Q: What surface of the target does the binder cover?

A: A largely hydrophobic stretch of strands and loops near the C-terminus of a putative non-specific serine/threonine protein kinase from Pentapetalae, possibly just one domain of it. All structures and outcomes here come from computed predictions of the interface, not from measurements of affinity.

Q: The target sequence is: MERTWFFLVCCFSIAVAAHTNSNLTTDQSALLALKSRVTSDPNMILTNWSTNTPTCTWIGVTCGANHFRVAVLNLSYMGLTGTIPPDLGNLSFLVELRFANNSFHGHLPEELARLHQLKLIGLAYNSFSGLIPSWFGSLSKLQTFNLTGNQFSGSIPSAIFNLSALEVINLSHNQLSGTSNKPTNKLSGTFIMYTLIFYVIMV

The starting 77-residue minibinder is: KLIFILQIPGDVNVFIFPLSKEEQEEFMEELNEIIEEFKKEGEKDKEKFFKKLVELFDKYGDHGPELEKKLEEYKNQ

Co-folded model of the target and the binder:
Amino acid sequence: MERTWFFLVCCFSIAVAAHTNSNLTTDQSALLALKSRVTSDPNMILTNWSTNTPTCTWIGVTCGANHFRVAVLNLSYMGLTGTIPPDLGNLSFLVELRFANNSFHGHLPEELARLHQLKLIGLAYNSFSGLIPSWFGSLSKLQTFNLTGNQFSGSIPSAIFNLSALEVINLSHNQLSGTSNKPTNKLSGTFIMYTLIFYVIMV
Amino acid sequence: KLIFILQIPGDVNVFIFPLSKEEQEEFMEELNEIIEEFKKEGEKDKEKFFKKLVELFDKYGDHGPELEKKLEEYKNQ
Repeated sequence: MERTWFFLVCCFSIAVAAHTNSNLTTDQSALLALKSRVTSDPNMILTNWSTNTPTCTWIGVTCGANHFRVAVLNLSYMGLTGTIPPDLGNLSFLVELRFANNSFHGHLPEELARLHQLKLIGLAYNSFSGLIPSWFGSLSKLQTFNLTGNQFSGSIPSAIFNLSALEVINLSHNQLSGTSNKPTNKLSGTFIMYTLIFYVIMV
Repeated sequence: KLIFILQIPGDVNVFIFPLSKEEQEEFMEELNEIIEEFKKEGEKDKEKFFKKLVELFDKYGDHGPELEKKLEEYKNQ
């Protein structure tokens, strides 16, 4: 009886402590999951990412002035090797994701579709592979989309071209083969000169 | 906006022109004239065609230098 009561009190206290700072814990947990997916960090950049320091002071992390949630994650040019965890989709206030010039690889997890505040995705010069996900079309605030110099394959999903805020897109130096599921009512022209092809879409 | 997608062997390039509906129609008319001239001349003078395409890109945006670079890459394949 007494052991059971003490155990229940201890479990309750632990559960309450775990919920007292859930927003900070959420962003921190997502970033630590990313750190756990890094297999090479030769410049020791992510050693700064520890639970002993405030998340908003971490290298590459910028928090919003009003909400103090992670708004910019910039790890560009840091010599990192790794993959993107699905947990990164929990950075619900993220506006800019910048990973350019690293050795990230694998597929982009579908959980990134949750990041509805994203205005900029910069993943240039990595080793990302797979298809360009169609769920990028759900990121209605996206203005800049740079996937230059990766190993993306297949066709460009047509949903990306419906993004009304999109101003900059760069998909060069990949293994892409055009567009798929093109809305025929939006395609204004196609020209083929042997191995050179272009498409024009008026929106 | 007008979206121009250039596919060359091993590469896909996308250019966005923030054009009004009227400007999009003008762009397409000029592009079709460039294409029709190239076809009428027997599709032989790629350099003239590329030059006119670069000039079109410069007229409606600042994409001409980037296009020229990509077309040089294509010619060297």

How do they meet?

A: The binder's first strand pairs with the target strand running from Ile197 to Val203. Its second strand lies by target Leu166, Ile169 and Ser172, while its helices cover Phe191, Met193, Leu196 and Phe198.

Q: The first mutant has I3M in the first strand and P9T in the following loop. How does it fare?

A: It is expected to be a weaker binder than the start. Binder Ile3 packs against target Phe161 and pairs with the backbone of Ile201, while Pro9 rests on Thr195. Both replacements are more flexible, which may loosen the strand and loop, but the mutant has no reliable pose to check.

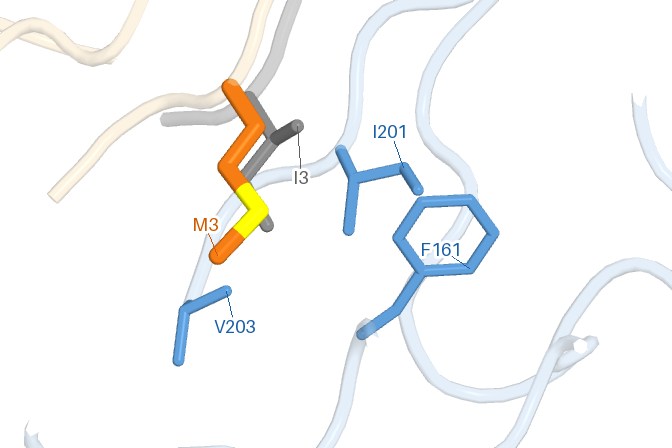
I3M, with the old side chain gray, the new one orange, and target Phe161, Ile201 and Val203 blue. Throughout, dashed lines are the polar contacts of just the one model drawn; the discussion ignores those that don't recur across predictions.

Q: What about I16M in the second strand with Y74W in the third helix?

A: The pair is expected to help, and becomes the current lead. Binder Met16 keeps isoleucine's contacts with target Leu166 and Ile169. Trp74 gives up tyrosine's hydrogen bond to the Met193 backbone, but stays on Leu196, reaches Tyr194 and hydrogen-bonds to Thr195. The broader ring may suit this loop, though neither edit is tested alone.

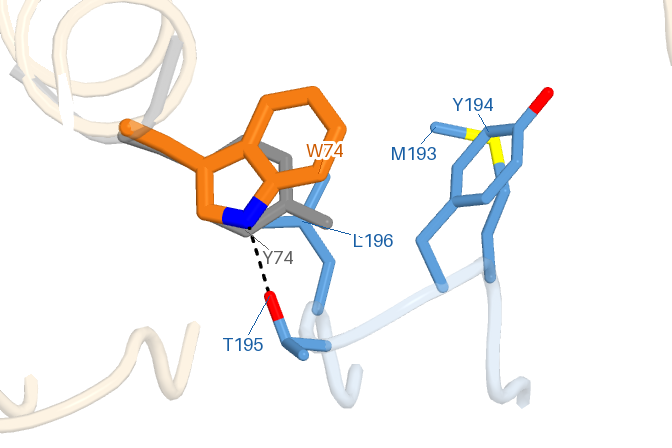
Y74W beside target Met193, Tyr194, Thr195 and Leu196.

Q: And K1F at the N-terminus with L71I in the third helix?

A: These are predicted to be very damaging. Binder Lys1 hydrogen-bonds to the backbone of target Leu163 and pairs with Val203, whereas Leu71 only grazes Leu196. Phenylalanine has no amine to offer backbone carbonyls, and isoleucine suits helices less than leucine. Either could matter, and no dependable pose emerges.

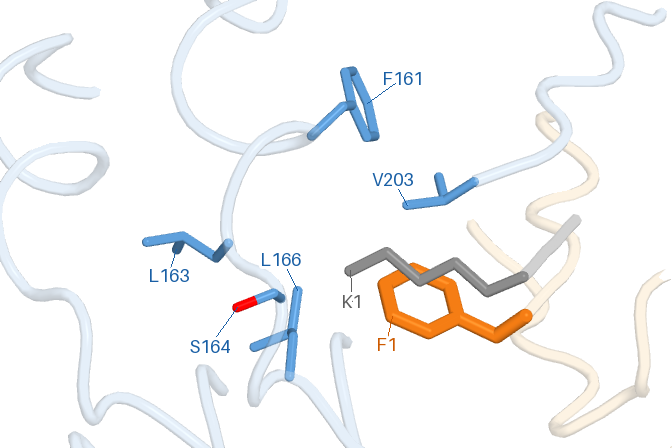
K1F near target Leu163, Ser164, Leu166 and Val203.

Q: How does K39E in the first helix do with the reversion W74Y?

A: A much weaker binder is expected. Binder Lys39, which lies against target Phe191, has its charge reversed, and the indole serving Tyr194, Thr195 and Leu196 is removed. The placement becomes uncertain. Since the starting design accommodates Tyr74, the charge change may well contribute.

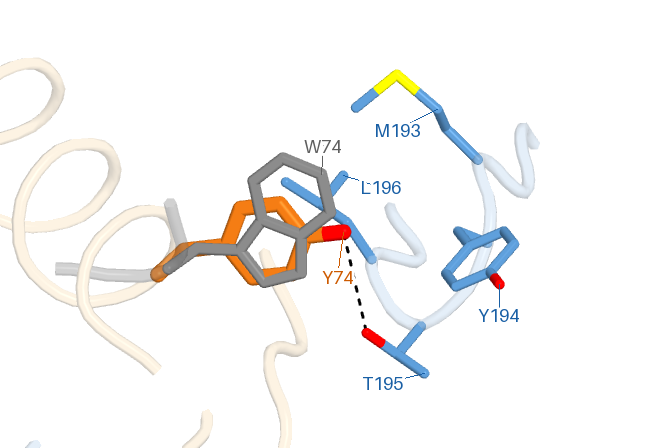
W74Y with target Met193, Tyr194, Thr195 and Leu196.

Q: What if I3M is paired with V12H in the second strand?

A: That is expected to hurt badly. Binder Val12 nestles against target Leu176 and Ser177, where a larger, polar histidine may fit poorly. Methionine again replaces the isoleucine on Phe161. Without a trustworthy pose, the blame cannot be divided.

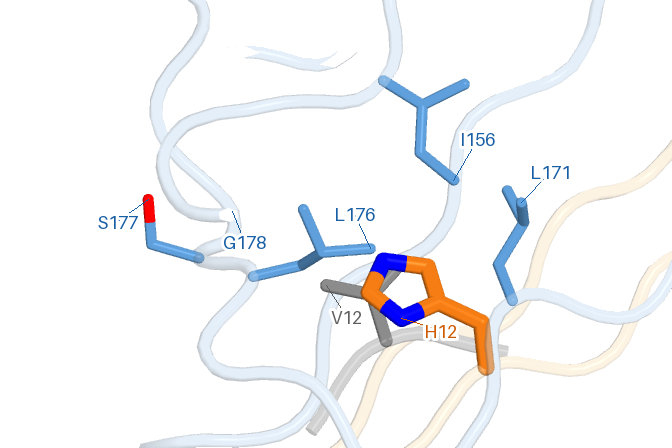
V12H among target Ile156, Leu171, Leu176 and Ser177.

Q: What comes of Q7S and D11E, one in each strand?

A: The prediction is a far weaker binder. Binder Gln7 lies along target Ser177 and Ile197 and hydrogen-bonds to the Gly178 backbone; Asp11 touches Ser172 and bonds to the His173 backbone. Serine may be too short and glutamate too long for these bonds, though the model settles on no clear arrangement.

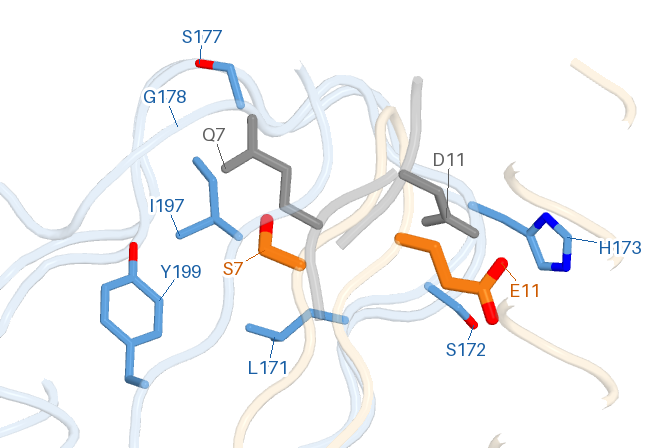
Q7S and D11E with target Ser172, His173, Ser177, Gly178 and Ile197.

Q: And M16V with W74F?

A: This combination is predicted to be highly damaging. Valine has less reach than binder Met16 toward target Leu166 and Ile169, and phenylalanine lacks the ring NH that Trp74 can offer Thr195. Those are inferences from chemistry, as the mutant cannot be placed with confidence.

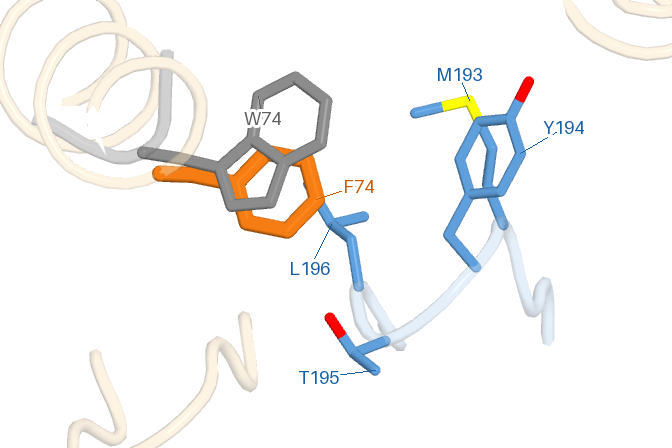
W74F next to target Tyr194, Thr195 and Leu196.

Q: Suppose the edits are Q7W and W74K?

A: They are expected to hurt severely. Tryptophan may crowd the space binder Gln7 occupies by target Ser177, Gly178 and Ile197, while lysine puts a flexible, charged chain where an aromatic ring covers Leu196. No convincing pose results.

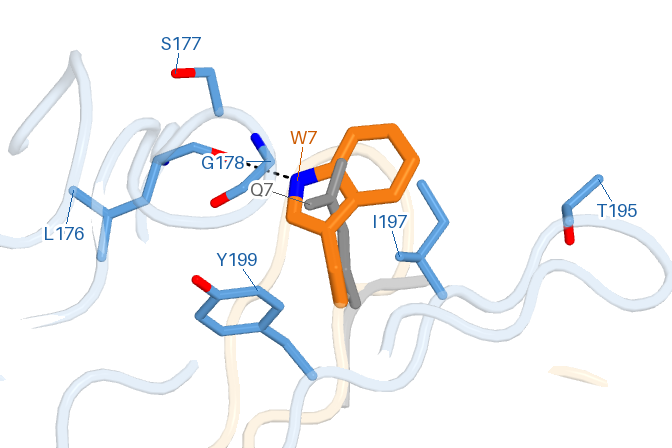
Q7W amid target Ser177, Gly178, Ile197 and Tyr199.

Q: How about I8T in the first strand and L31F in the first helix?

A: This mutant is expected to be a stronger binder, and takes over as the current lead. Binder Thr8, branched like isoleucine, still touches target Leu196. Phe31 rests against Val200, which leucine hardly reaches, and binder Phe38 regains a contact with Phe191. Fuller packing beneath the helix is plausible, but the credit belongs to the pair.

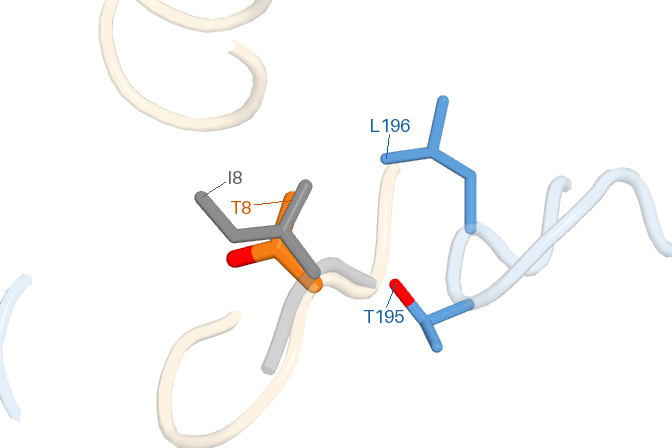
I8T beside target Thr195 and Leu196.

Q: What happens with Q7L and the reversion T8I?

A: The pair is predicted to be strongly damaging. Binder Leu7 keeps the backbone pairing with target Ile197 and still packs on Tyr199, but glutamine's hydrogen bonds to Gly178 and Tyr199 disappear. Ile8 touches Leu196 just as threonine does. The lost polar bonds are therefore the likelier cause, although the edit is not isolated.

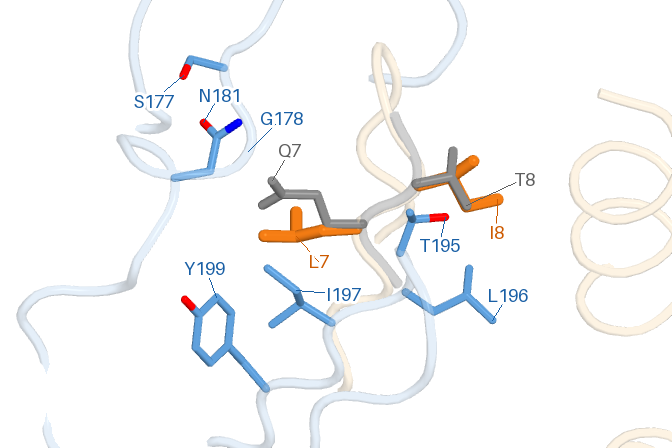
Q7L and T8I with target Gly178, Leu196, Ile197 and Tyr199.

Q: And L2V in the first strand with D11N?

A: Expect a much weaker binder. Valine shortens binder Leu2, which lies on target Val200. Asparagine keeps the size of Asp11 but drops its charge, perhaps weakening the bond to the His173 backbone. The pose is too uncertain to tell.

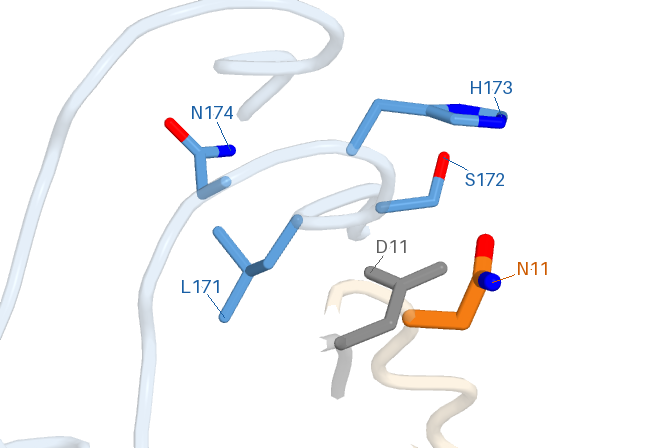
D11N near target Ser172, His173 and Asn174.

Q: What do F4M in the first strand and E66A in the third helix do?

A: They are predicted to be advantageous, and both enter the current lead. Binder Met4 keeps phenylalanine's contacts with target Phe198 and Val200, and position 66 makes no lasting target contact either way. Nearby, binder Leu2 gains Met202, and Met28 and Phe31 gain Phe191 as Phe38 and Phe49 lose it. Flexible methionine may allow this repacking, but the contacts do not clearly explain the improvement.

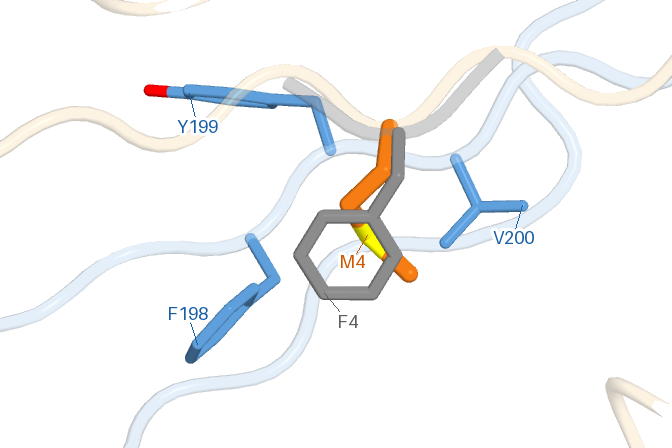
F4M with target Phe198, Tyr199 and Val200.

Q: What about V12A with the reversion F31L?

A: These are expected to hurt considerably. Both shrink a hydrophobic binder side chain: Val12 against target Leu176 and Ser177, and Phe31, now against Phe191 and Phe198. They may leave gaps, though there is no reliable pose to show it.

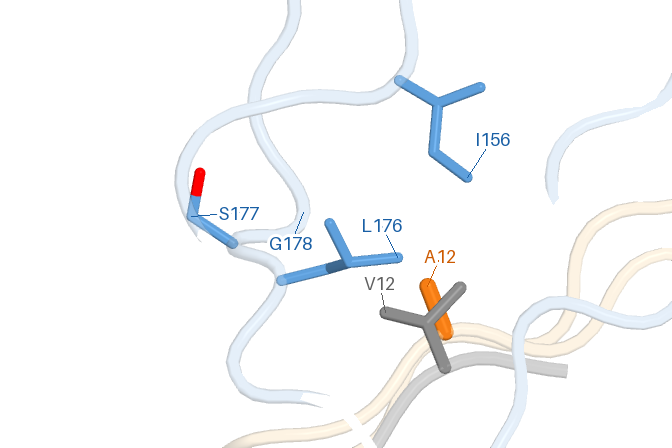
V12A beside target Ile156, Leu176 and Ser177.

Q: How do I3Y, E43W in a loop and L53F in the second helix fare together?

A: The trio is expected to make a stronger binder, and becomes the current lead. Binder Tyr3 retains target Phe161 and the Ile201 backbone pairing, trading side-chain contact with Ile201 for Val203. Trp43 covers Met193 and Tyr194, where glutamate only brushes Tyr194. Phe53 keeps Met193 and adds Phe198, which binder Phe57 now also reaches. The rings probably bury more hydrophobic surface, though their shares are unknown.

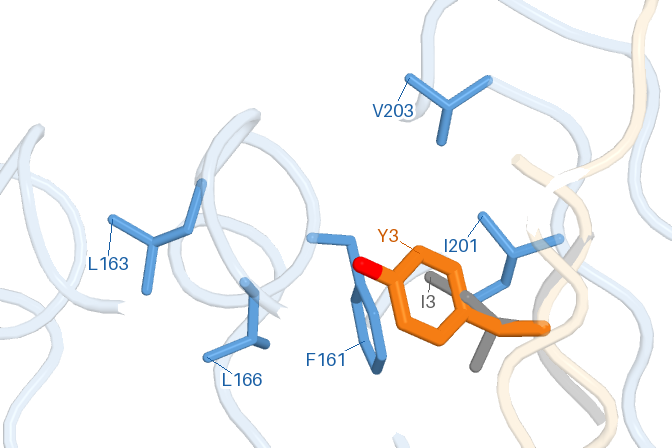
I3Y among target Phe161, Ile201 and Val203.

Q: And K1I with I5A, both in the first strand?

A: They are predicted to be severely damaging. Binder Lys1 now hydrogen-bonds to the backbones of target Leu163, Ser164 and Leu166, which an isoleucine side chain cannot do. Ile5 fills the space between Phe161, Thr179, Tyr199 and Ile201, where alanine would probably leave a cavity. No credible pose remains.

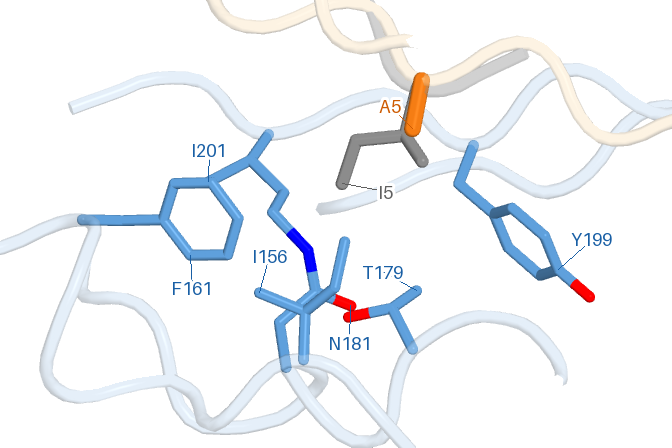
I5A laid onto the earlier design's pose, with target Phe161, Thr179, Tyr199 and Ile201.

Q: Which design is best overall?

A: The current lead, carrying I3Y, F4M, I8T, I16M, L31F, E43W, L53F, E66A and Y74W. It is expected to be a much stronger binder than the start, and its interface is modelled with confidence.

Its sequence is: KLYMILQTPGDVNVFMFPLSKEEQEEFMEEFNEIIEEFKKEGWKDKEKFFKKFVELFDKYGDHGPALEKKLEEWKNQ

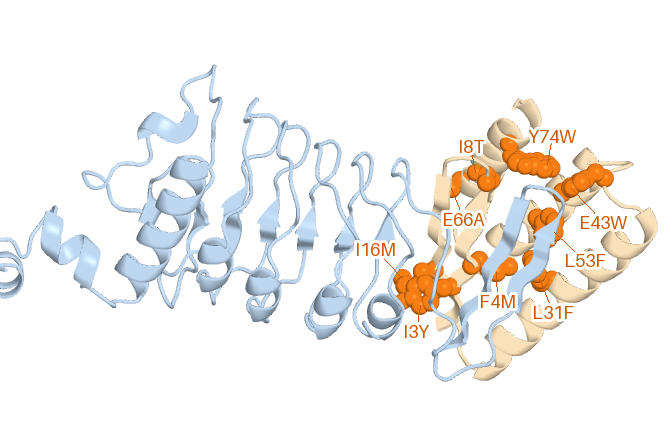
The whole final complex, with the target pale blue, the binder pale orange, and side chains that differ from the start as orange spheres.

Q: What does this target want from a binder?

A: The predictions favor a strand whose positions 1, 3, 5 and 7 pair with the backbone of target Val203, Ile201, Tyr199 and Ile197. Binder Tyr3 and Ile5 cover target Phe161, while Leu2, Met4 and Leu6 form a hydrophobic face over Leu196, Phe198, Val200 and Met202.

Around that core, they favor specific polar partners: binder Lys1 for the loop at target Leu163, Gln7 for Tyr199, and Asp11 for the His173 backbone. The second strand suits a compact Val12 against target Leu176 and a longer Met16 against Leu166. Aromatic rings are favored at binder positions 31 and 53, over target Phe198, and at 43 and 74, along Met193 to Leu196.

The predictions argue against replacing those polar residues, even conservatively, shrinking the hydrophobic side chains at 2, 5, 12, 16 or 31, putting histidine at 12 or methionine at 3, and giving up Trp74. Because every mutant combines edits, these preferences are firmer for the combinations than for any single residue.